The target was the ATP-grasp domain of the ribosomal protein bS6--L-glutamate ligase of Escherichia coli. The site addressed by the binder combined a largely nonpolar helical surface with neighbouring strands and loops bearing several acidic side chains.

Target sequence: MQLLARQGIDLPVTGIAHSPDDTSDLIDMVGGAPLVVKLVEGTQGIGVVLAETRQAAESVIDAFRGLNAHILVQEYIKEAQGCDIRCLVVGDEVVAAIERRAKEGDFRSNLHRGGAASVASITPQEREIAIKAARTMALDVAGVDILRANRGPLVMEVNASPGLEGIEKTTGIDIAGKMIRWIE

Starting sequence of the 64-residue minibinder: SRLRRLIRRFRRKFPGPRVQRFLRRQTAFFLRRLRENGDGDEELEERFIDFLEYIEEKLEEFRR

Here is the predicted structure of the unmutated complex.
Amino acid sequence: MQLLARQGIDLPVTGIAHSPDDTSDLIDMVGGAPLVVKLVEGTQGIGVVLAETRQAAESVIDAFRGLNAHILVQEYIKEAQGCDIRCLVVGDEVVAAIERRAKEGDFRSNLHRGGAASVASITPQEREIAIKAARTMALDVAGVDILRANRGPLVMEVNASPGLEGIEKTTGIDIAGKMIRWIE
Amino acid sequence: SRLRRLIRRFRRKFPGPRVQRFLRRQTAFFLRRLRENGDGDEELEERFIDFLEYIEEKLEEFRR
């Protein structure tokens, strides 16, 4: 994600922590609570916690540090309301976009956690930032996850191996066909 | 490894320069992410393998 920031791509503010006593500084760097604490080595969101208050954030960070875990702390974009946009970039084009919404009570919008998906209409700015993110990461095919913040679209994640079947079913677009015609 | 074997097979089946670039680029990103997460992230590797196998299947269908 640092490469994206160097190219002027807007990201949620993120801090990386390891065993030093820097908890207060990390919380301040991301703008305080609410914030997200992530285990660097976590899978399927098991090591992802939304901390609603500074006290909760300190408690979670201290607990993970007690496990000698590598963690990161990330700004929580509350105005996105548990919704993100997955853009599927092939070459120089966003070939499909879906809006994913977390189920009630879950801040993660991942479909595997019971979220819902629908076809998304994206702005020119969102289209441009998705394509730029894929190019910056040197990917011919990328899933780019965008959060809609008050300050504009933020790139949350770039994936080299996006799942295609779900987004094809949601949008009705033959994404695999588009990829093959571009790759061929 | 399973991944290396898959990549070699994929390159042999589809020698076109854009397919070769696609494989090189996606693999480079995967290897970078693997180093960031620590060696042996089996979930990340399985997702990448599944993705490549899906594309391989679609490329074979397109040729028929």

All structures and binding outcomes described here were computed, not measured.

In the starting model, the binder's second helix lay along target residues M137 to V141 and also reached V158, A160, W182 and I183. Its third helix covered target S161, P162 and L164 and the helical face carrying A176 and I180. Each variant was made from, and compared with, the best design up to that point, called the reference.

## Variant 1: R18A, Q26M and R47N

The replacements R18A, Q26M and R47N together had a strongly negative predicted effect and were discarded. Binder Q26 had hydrogen-bonded to the backbone of target D140, V141 and A160, and binder R18 to that of W182, while R47 only grazed the target. Methionine and alanine side chains cannot form such bonds, a plausible cause, but the variant could not be placed reliably on the target and no replacement could be singled out.

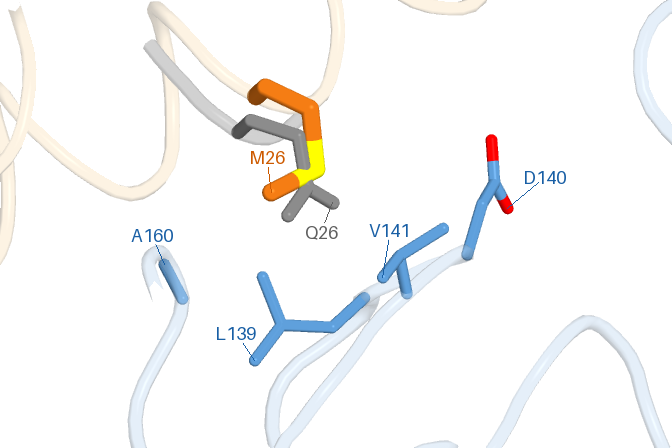
Q26M near target D140, V141 and A160, with the old side chain in gray, the new one in orange and target residues in blue. Here and below, any dashes link polar atoms that lie close in one sampled model; a bond that most other predictions lack is treated as absent in the text.

## Variant 2: F29I, R33I and L59R

The variant carrying F29I, R33I and L59R ranked lower, leaving the reference unchanged. Binder F29 had rested against target M137, L139, V158 and A160, binder R33 had bonded to the V158 backbone, and binder L59 had touched I180. Placing a charge beside nonpolar I180 may have been costly, although no dependable model of the new complex was available to support this.

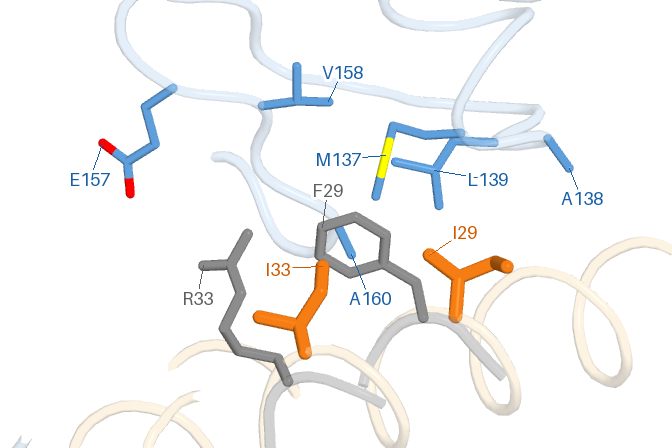
F29I and R33I beside target M137, L139, V158 and A160.

## Variant 3: F29G, R33K and L34Q

Combining F29G, R33K and L34Q was predicted to strengthen binding, and this variant became the reference. Glycine gave up most of the ring's packing, but binder R32 now lay against target M137. K33 exchanged arginine's backbone hydrogen bond for a salt bridge with target E157, while position 34 had no lasting target contact before or after. The new charge pair may have helped offset the lost packing and the hydrogen bonds lost by binder R18 and F22, but the replacements were not tested separately.

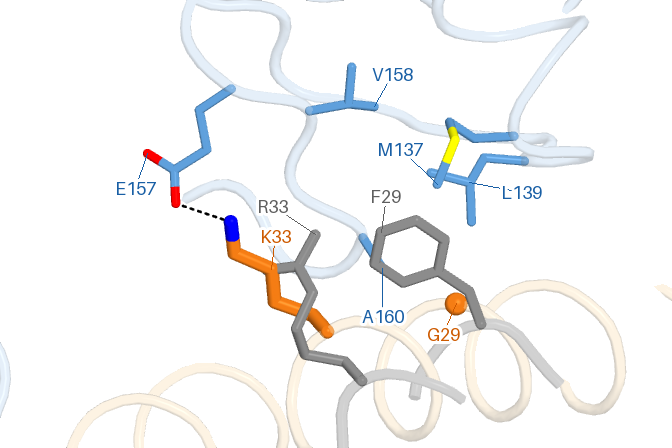
F29G and R33K with target M137, L139, E157 and A160.

## Variant 4: I55V

I55V was expected to enhance affinity and was carried forward. Isoleucine and valine both packed against target M179, so the contacts offered no clear explanation. Valine is also nonpolar and branched but has one carbon fewer, and it perhaps fitted the available space more easily.

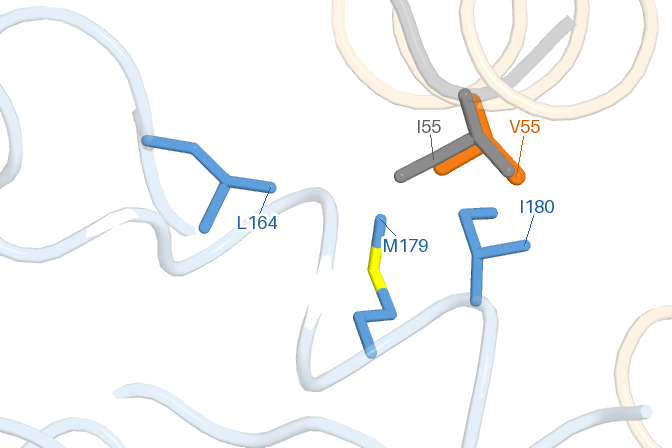
I55V near target L164, M179 and I180.

## Variant 5: R35E, Y54F and F62Y

With R35E, Y54F and F62Y, the design ranked lower and was set aside. Binder position 35 stayed clear of the target, and position 62 remained against target I180. F54 kept its packing with target L164 and A176 and added M179, but lacked the hydroxyl that had bonded to E168. That missing bond was a reasonable suspect, though binder E36 also lost its bond to the target M1 backbone and no replacement was isolated here.

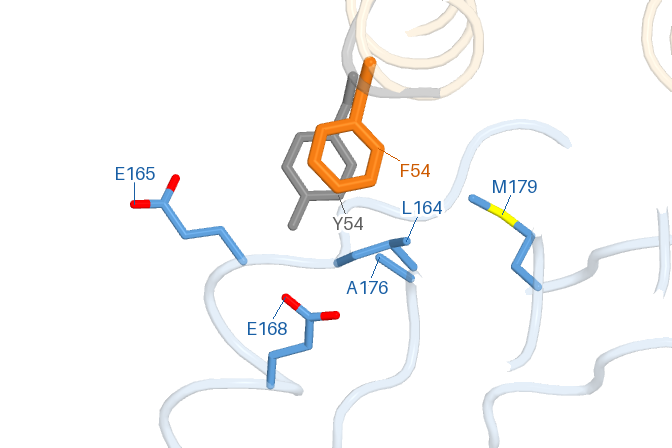
Y54F among target L164, E168, A176 and M179.

## Variant 6: F51H

F51H was predicted to weaken binding and was not kept. Phenylalanine had nestled against target V141, S161 and P162. Histidine lost V141, although it reached L164 and formed a hydrogen bond to the A160 backbone. Burying a polar ring means stripping water from it, and the new bond probably did not repay that cost.

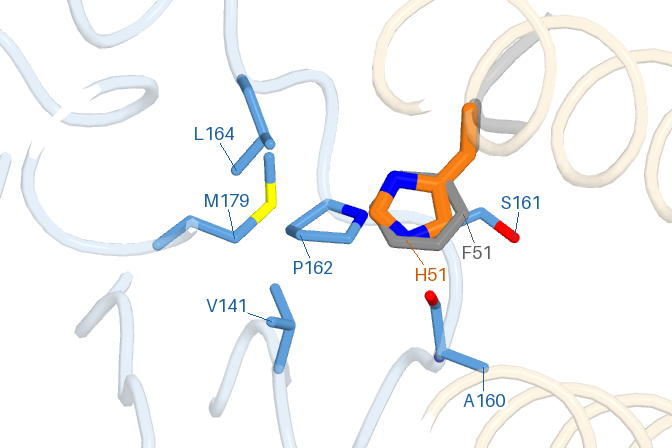
F51H beside target V141, A160, S161, P162 and L164.

## Variant 7: V55M

The predicted effect of V55M was negative, so valine stayed. Methionine met target M179 just as valine had, and this contact did not account for the difference. Since valine had now outranked two larger nonpolar residues, position 55 appeared to favor a compact side chain.

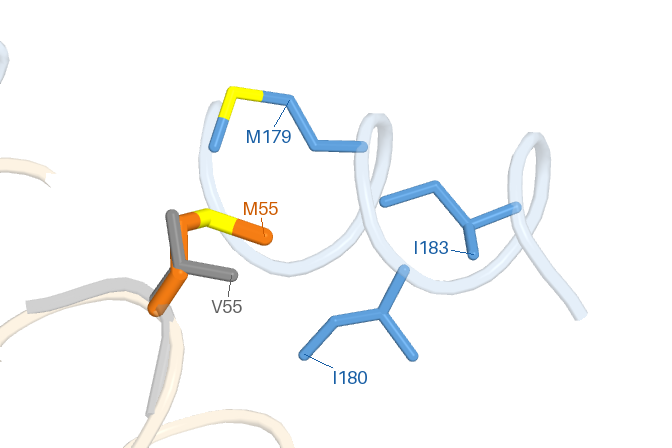
V55M facing target M179, I180 and I183.

## Variant 8: R21K

R21K ranked slightly lower and was not adopted. Arginine had formed a salt bridge with target D140, whereas lysine scarcely reached it. The shorter side chain still placed a positive charge near the carboxylate, which may explain why the penalty was small.

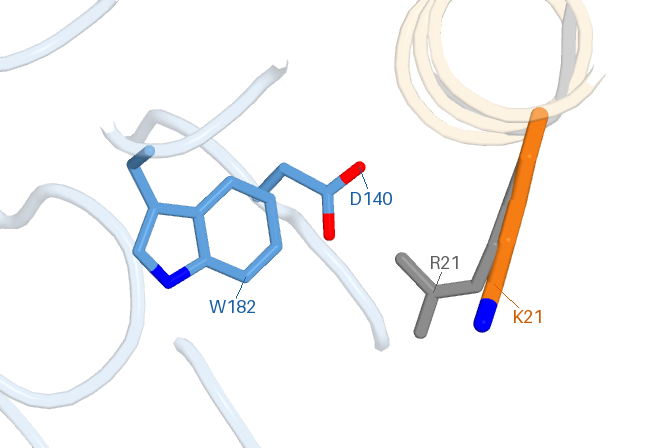
R21K near target D140 and W182.

## Variant 9: R47E

R47E had a positive predicted effect and entered the reference. Arginine had only brushed target S161, and glutamate made similarly light contact with N159 and S161, while binder F51 gained packing against target L164. These modest changes left the cause uncertain. In the model of variant 7, however, binder R47 had come close to target R86, suggesting that reversing the charge relieved a repulsion.

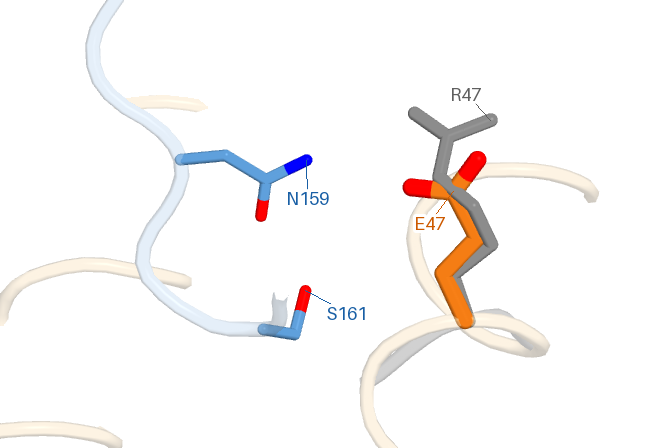
R47E alongside target N159 and S161.

## Variant 10: F22Y

F22Y was expected to reduce affinity sharply, and phenylalanine was retained. Its ring had sat against target D140, V141 and I183, but no trustworthy arrangement emerged for the tyrosine variant. The two residues differ only by a hydroxyl, so this largely nonpolar spot presumably lacked either room or a bonding partner for that group.

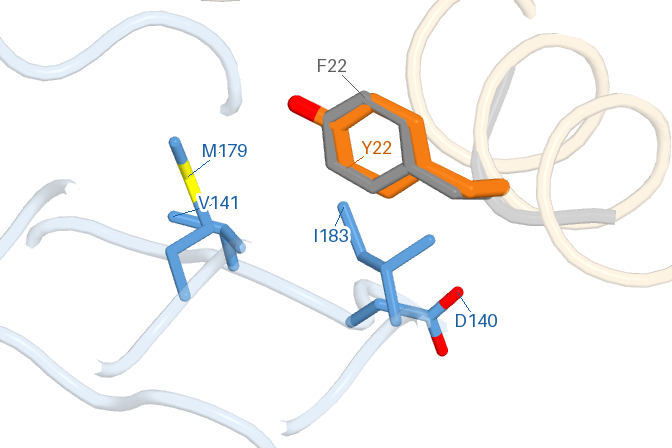
F22Y with target D140, V141, M179 and I183.

## Variant 11: E47L, F51H and F62Y

The combination of E47L, F51H and F62Y ranked far lower and was dropped. L47 removed the negative charge and hardly touched target S161. H51 again bonded to the target A160 backbone but lost V141 and P162, while Y62 gained a hydrogen bond to target D174. Variants 6 and 9 pointed toward binder positions 51 and 47 as likely contributors, without establishing the share of either.

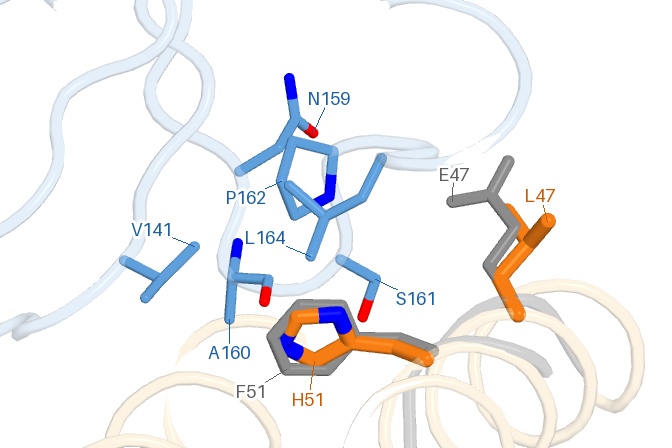
F51H and E47L near target V141, N159, A160, S161 and P162.

## Variant 12: R21Y

R21Y was predicted to weaken binding greatly and was rejected. The salt bridge to target D140 gave way to a glancing contact. Lysine had also lost this bridge, yet at little cost, so the larger penalty probably reflected the removal of the positive charge, the bulk of the ring, or both.

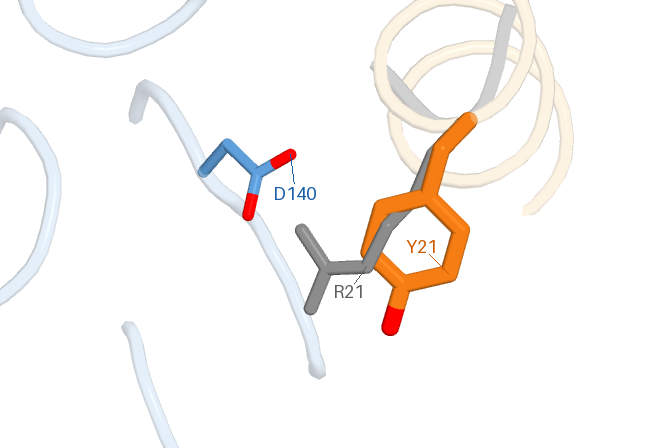
R21Y next to target D140.

## Variant 13: F51V

For F51V the predicted effect was strongly negative, and the reference stood. Phenylalanine had spanned target V141, S161, P162 and L164, of which valine reached only S161. Binder F22 also lost contact with target V141, and binder V55 with target M179. Nonpolar character alone was apparently insufficient: the large ring seemed to fill this site and support the packing around it.

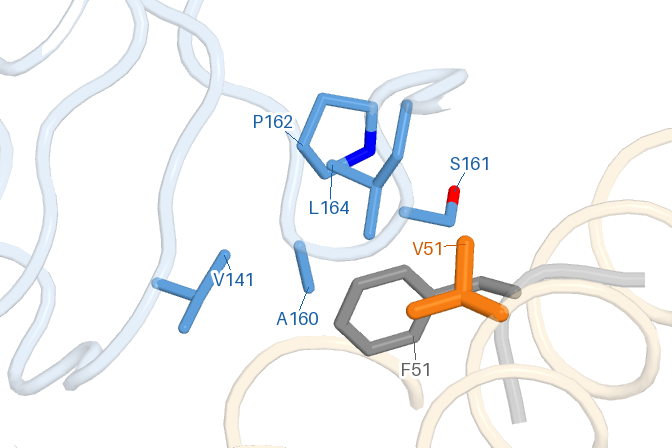
F51V among target V141, S161, P162 and L164.

## Variant 14: K58L

K58L ranked lower and was not carried forward. Leucine lay against target A176 and I180, as lysine had, so a more hydrophobic side chain found no new partners. Elsewhere, binder Y54 lost its hydrogen bond to target E168, and binder F51 its contact with L164. The cost may have come from these indirect changes or from removing a positive charge near an acidic surface.

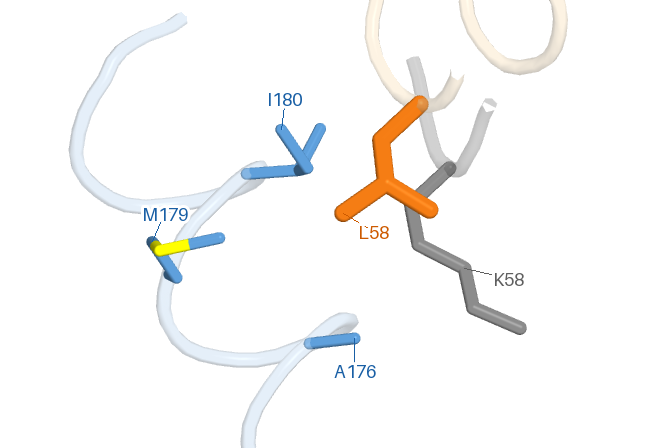
K58L beside target A176, M179 and I180.

## Variant 15: V19T

V19T was predicted to strengthen binding and gave a new reference. Valine had made only marginal contact with target I183 and E184. Threonine, similar in shape but bearing a hydroxyl, hydrogen-bonded to the backbone of I183, and the two main chains also bonded to each other. Backbone groups at the end of a helix often lack partners, which probably made a small polar residue useful here.

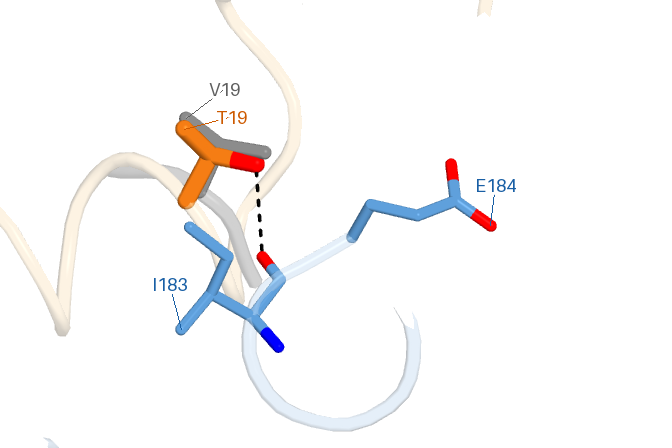
V19T near target I183 and E184.

## Variant 16: F51H

Made in the reference that now contained E47 and T19, F51H was expected to reduce affinity greatly and was discarded. Histidine once more bonded to the target A160 backbone while giving up V141 and P162. Binder T19 also lost its bonds to target I183. The penalty was larger than in variant 6, perhaps because a disturbance at position 51 now disrupted these distant bonds as well.

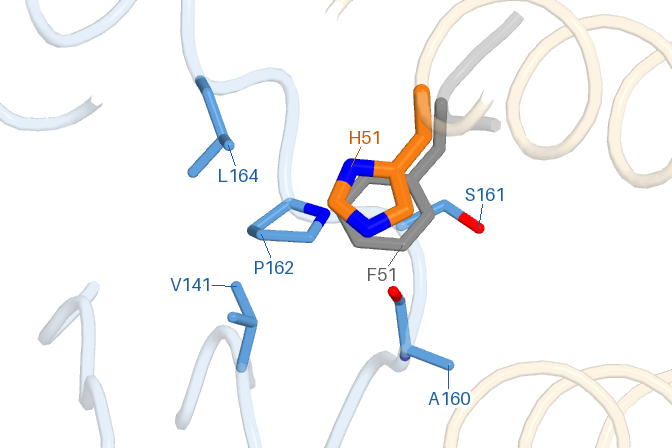
F51H with target V141, A160, S161, P162 and L164.

## Variant 17: F62Y

On its own, F62Y had an essentially neutral predicted effect, and the reference was kept. Tyrosine preserved the packing against target I180 and traded contact with E184 for packing and a backbone hydrogen bond at G177. The extra bond brought no evident benefit. The result also suggested that F62Y had not been the main liability in variants 5 and 11.

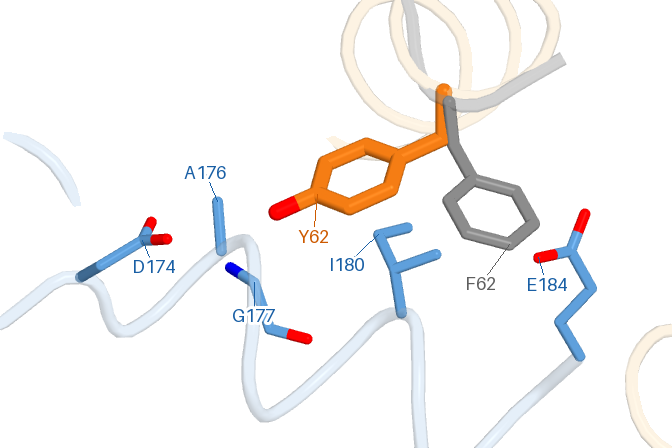
F62Y beside target G177, I180 and E184.

## Variant 18: F62A

F62A ranked about level with the reference and did not displace it. Alanine retained only faint contact with target I180 and E184, where the ring had rested. Unlike the ring at binder position 51, this one near the end of the chain appeared to contribute little, despite lying in the interface.

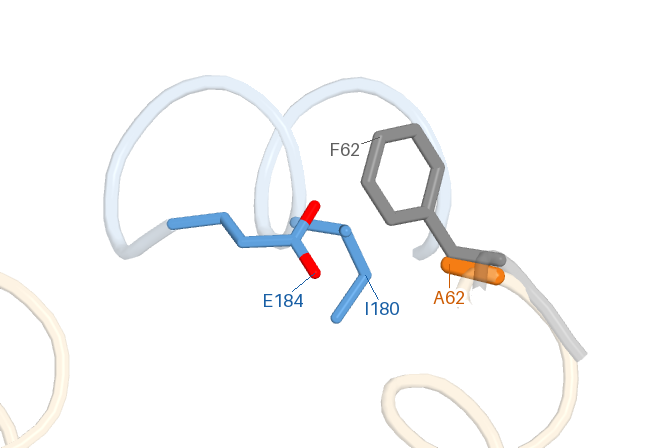
F62A facing target I180 and E184.

## The resulting design

The best design was variant 15, which carried V19T, F29G, R33K, L34Q, R47E and I55V and ranked far higher than the starting binder. Its interface was predicted with confidence, and in this model binder E47 formed hydrogen bonds with target N159 and S161.

Final sequence: SRLRRLIRRFRRKFPGPRTQRFLRRQTAGFLRKQRENGDGDEELEEEFIDFLEYVEEKLEEFRR

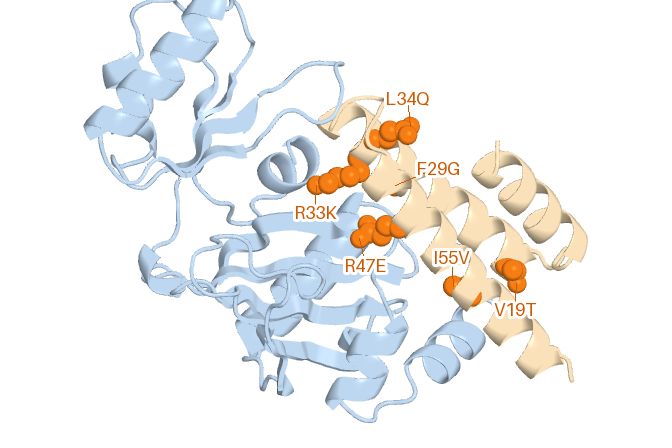
The whole final complex, with the target in pale blue, the binder in pale orange and side chains that differ from the start as orange spheres.

## What the predictions favored

The predictions favored a nonpolar core built on two binder phenylalanines, F22 against target V141 and I183, and F51 against V141, S161, P162 and L164. Beside them, a compact valine at binder position 55 suited target M179.

Around this core, the preferred binder residues were arginine at 21 for target D140, threonine at 19 for the I183 backbone and glutamate at 47 near N159 and S161. Binder Q26 bonding to the target backbone, K33 pairing with target E157 and Y54 bonding to target E168 also belonged to the favored pattern, although their support came only from combined replacements. Lysine was preferred to leucine at 58, whereas position 62 tolerated both tyrosine and alanine.

The changes to avoid, on these predictions, were an added hydroxyl at 22, a polar or small residue at 51, a larger side chain at 55 and an uncharged ring at 21. A new hydrogen bond was favored where it replaced a marginal contact, as at 19, but not where it came at the expense of core packing, as at 51.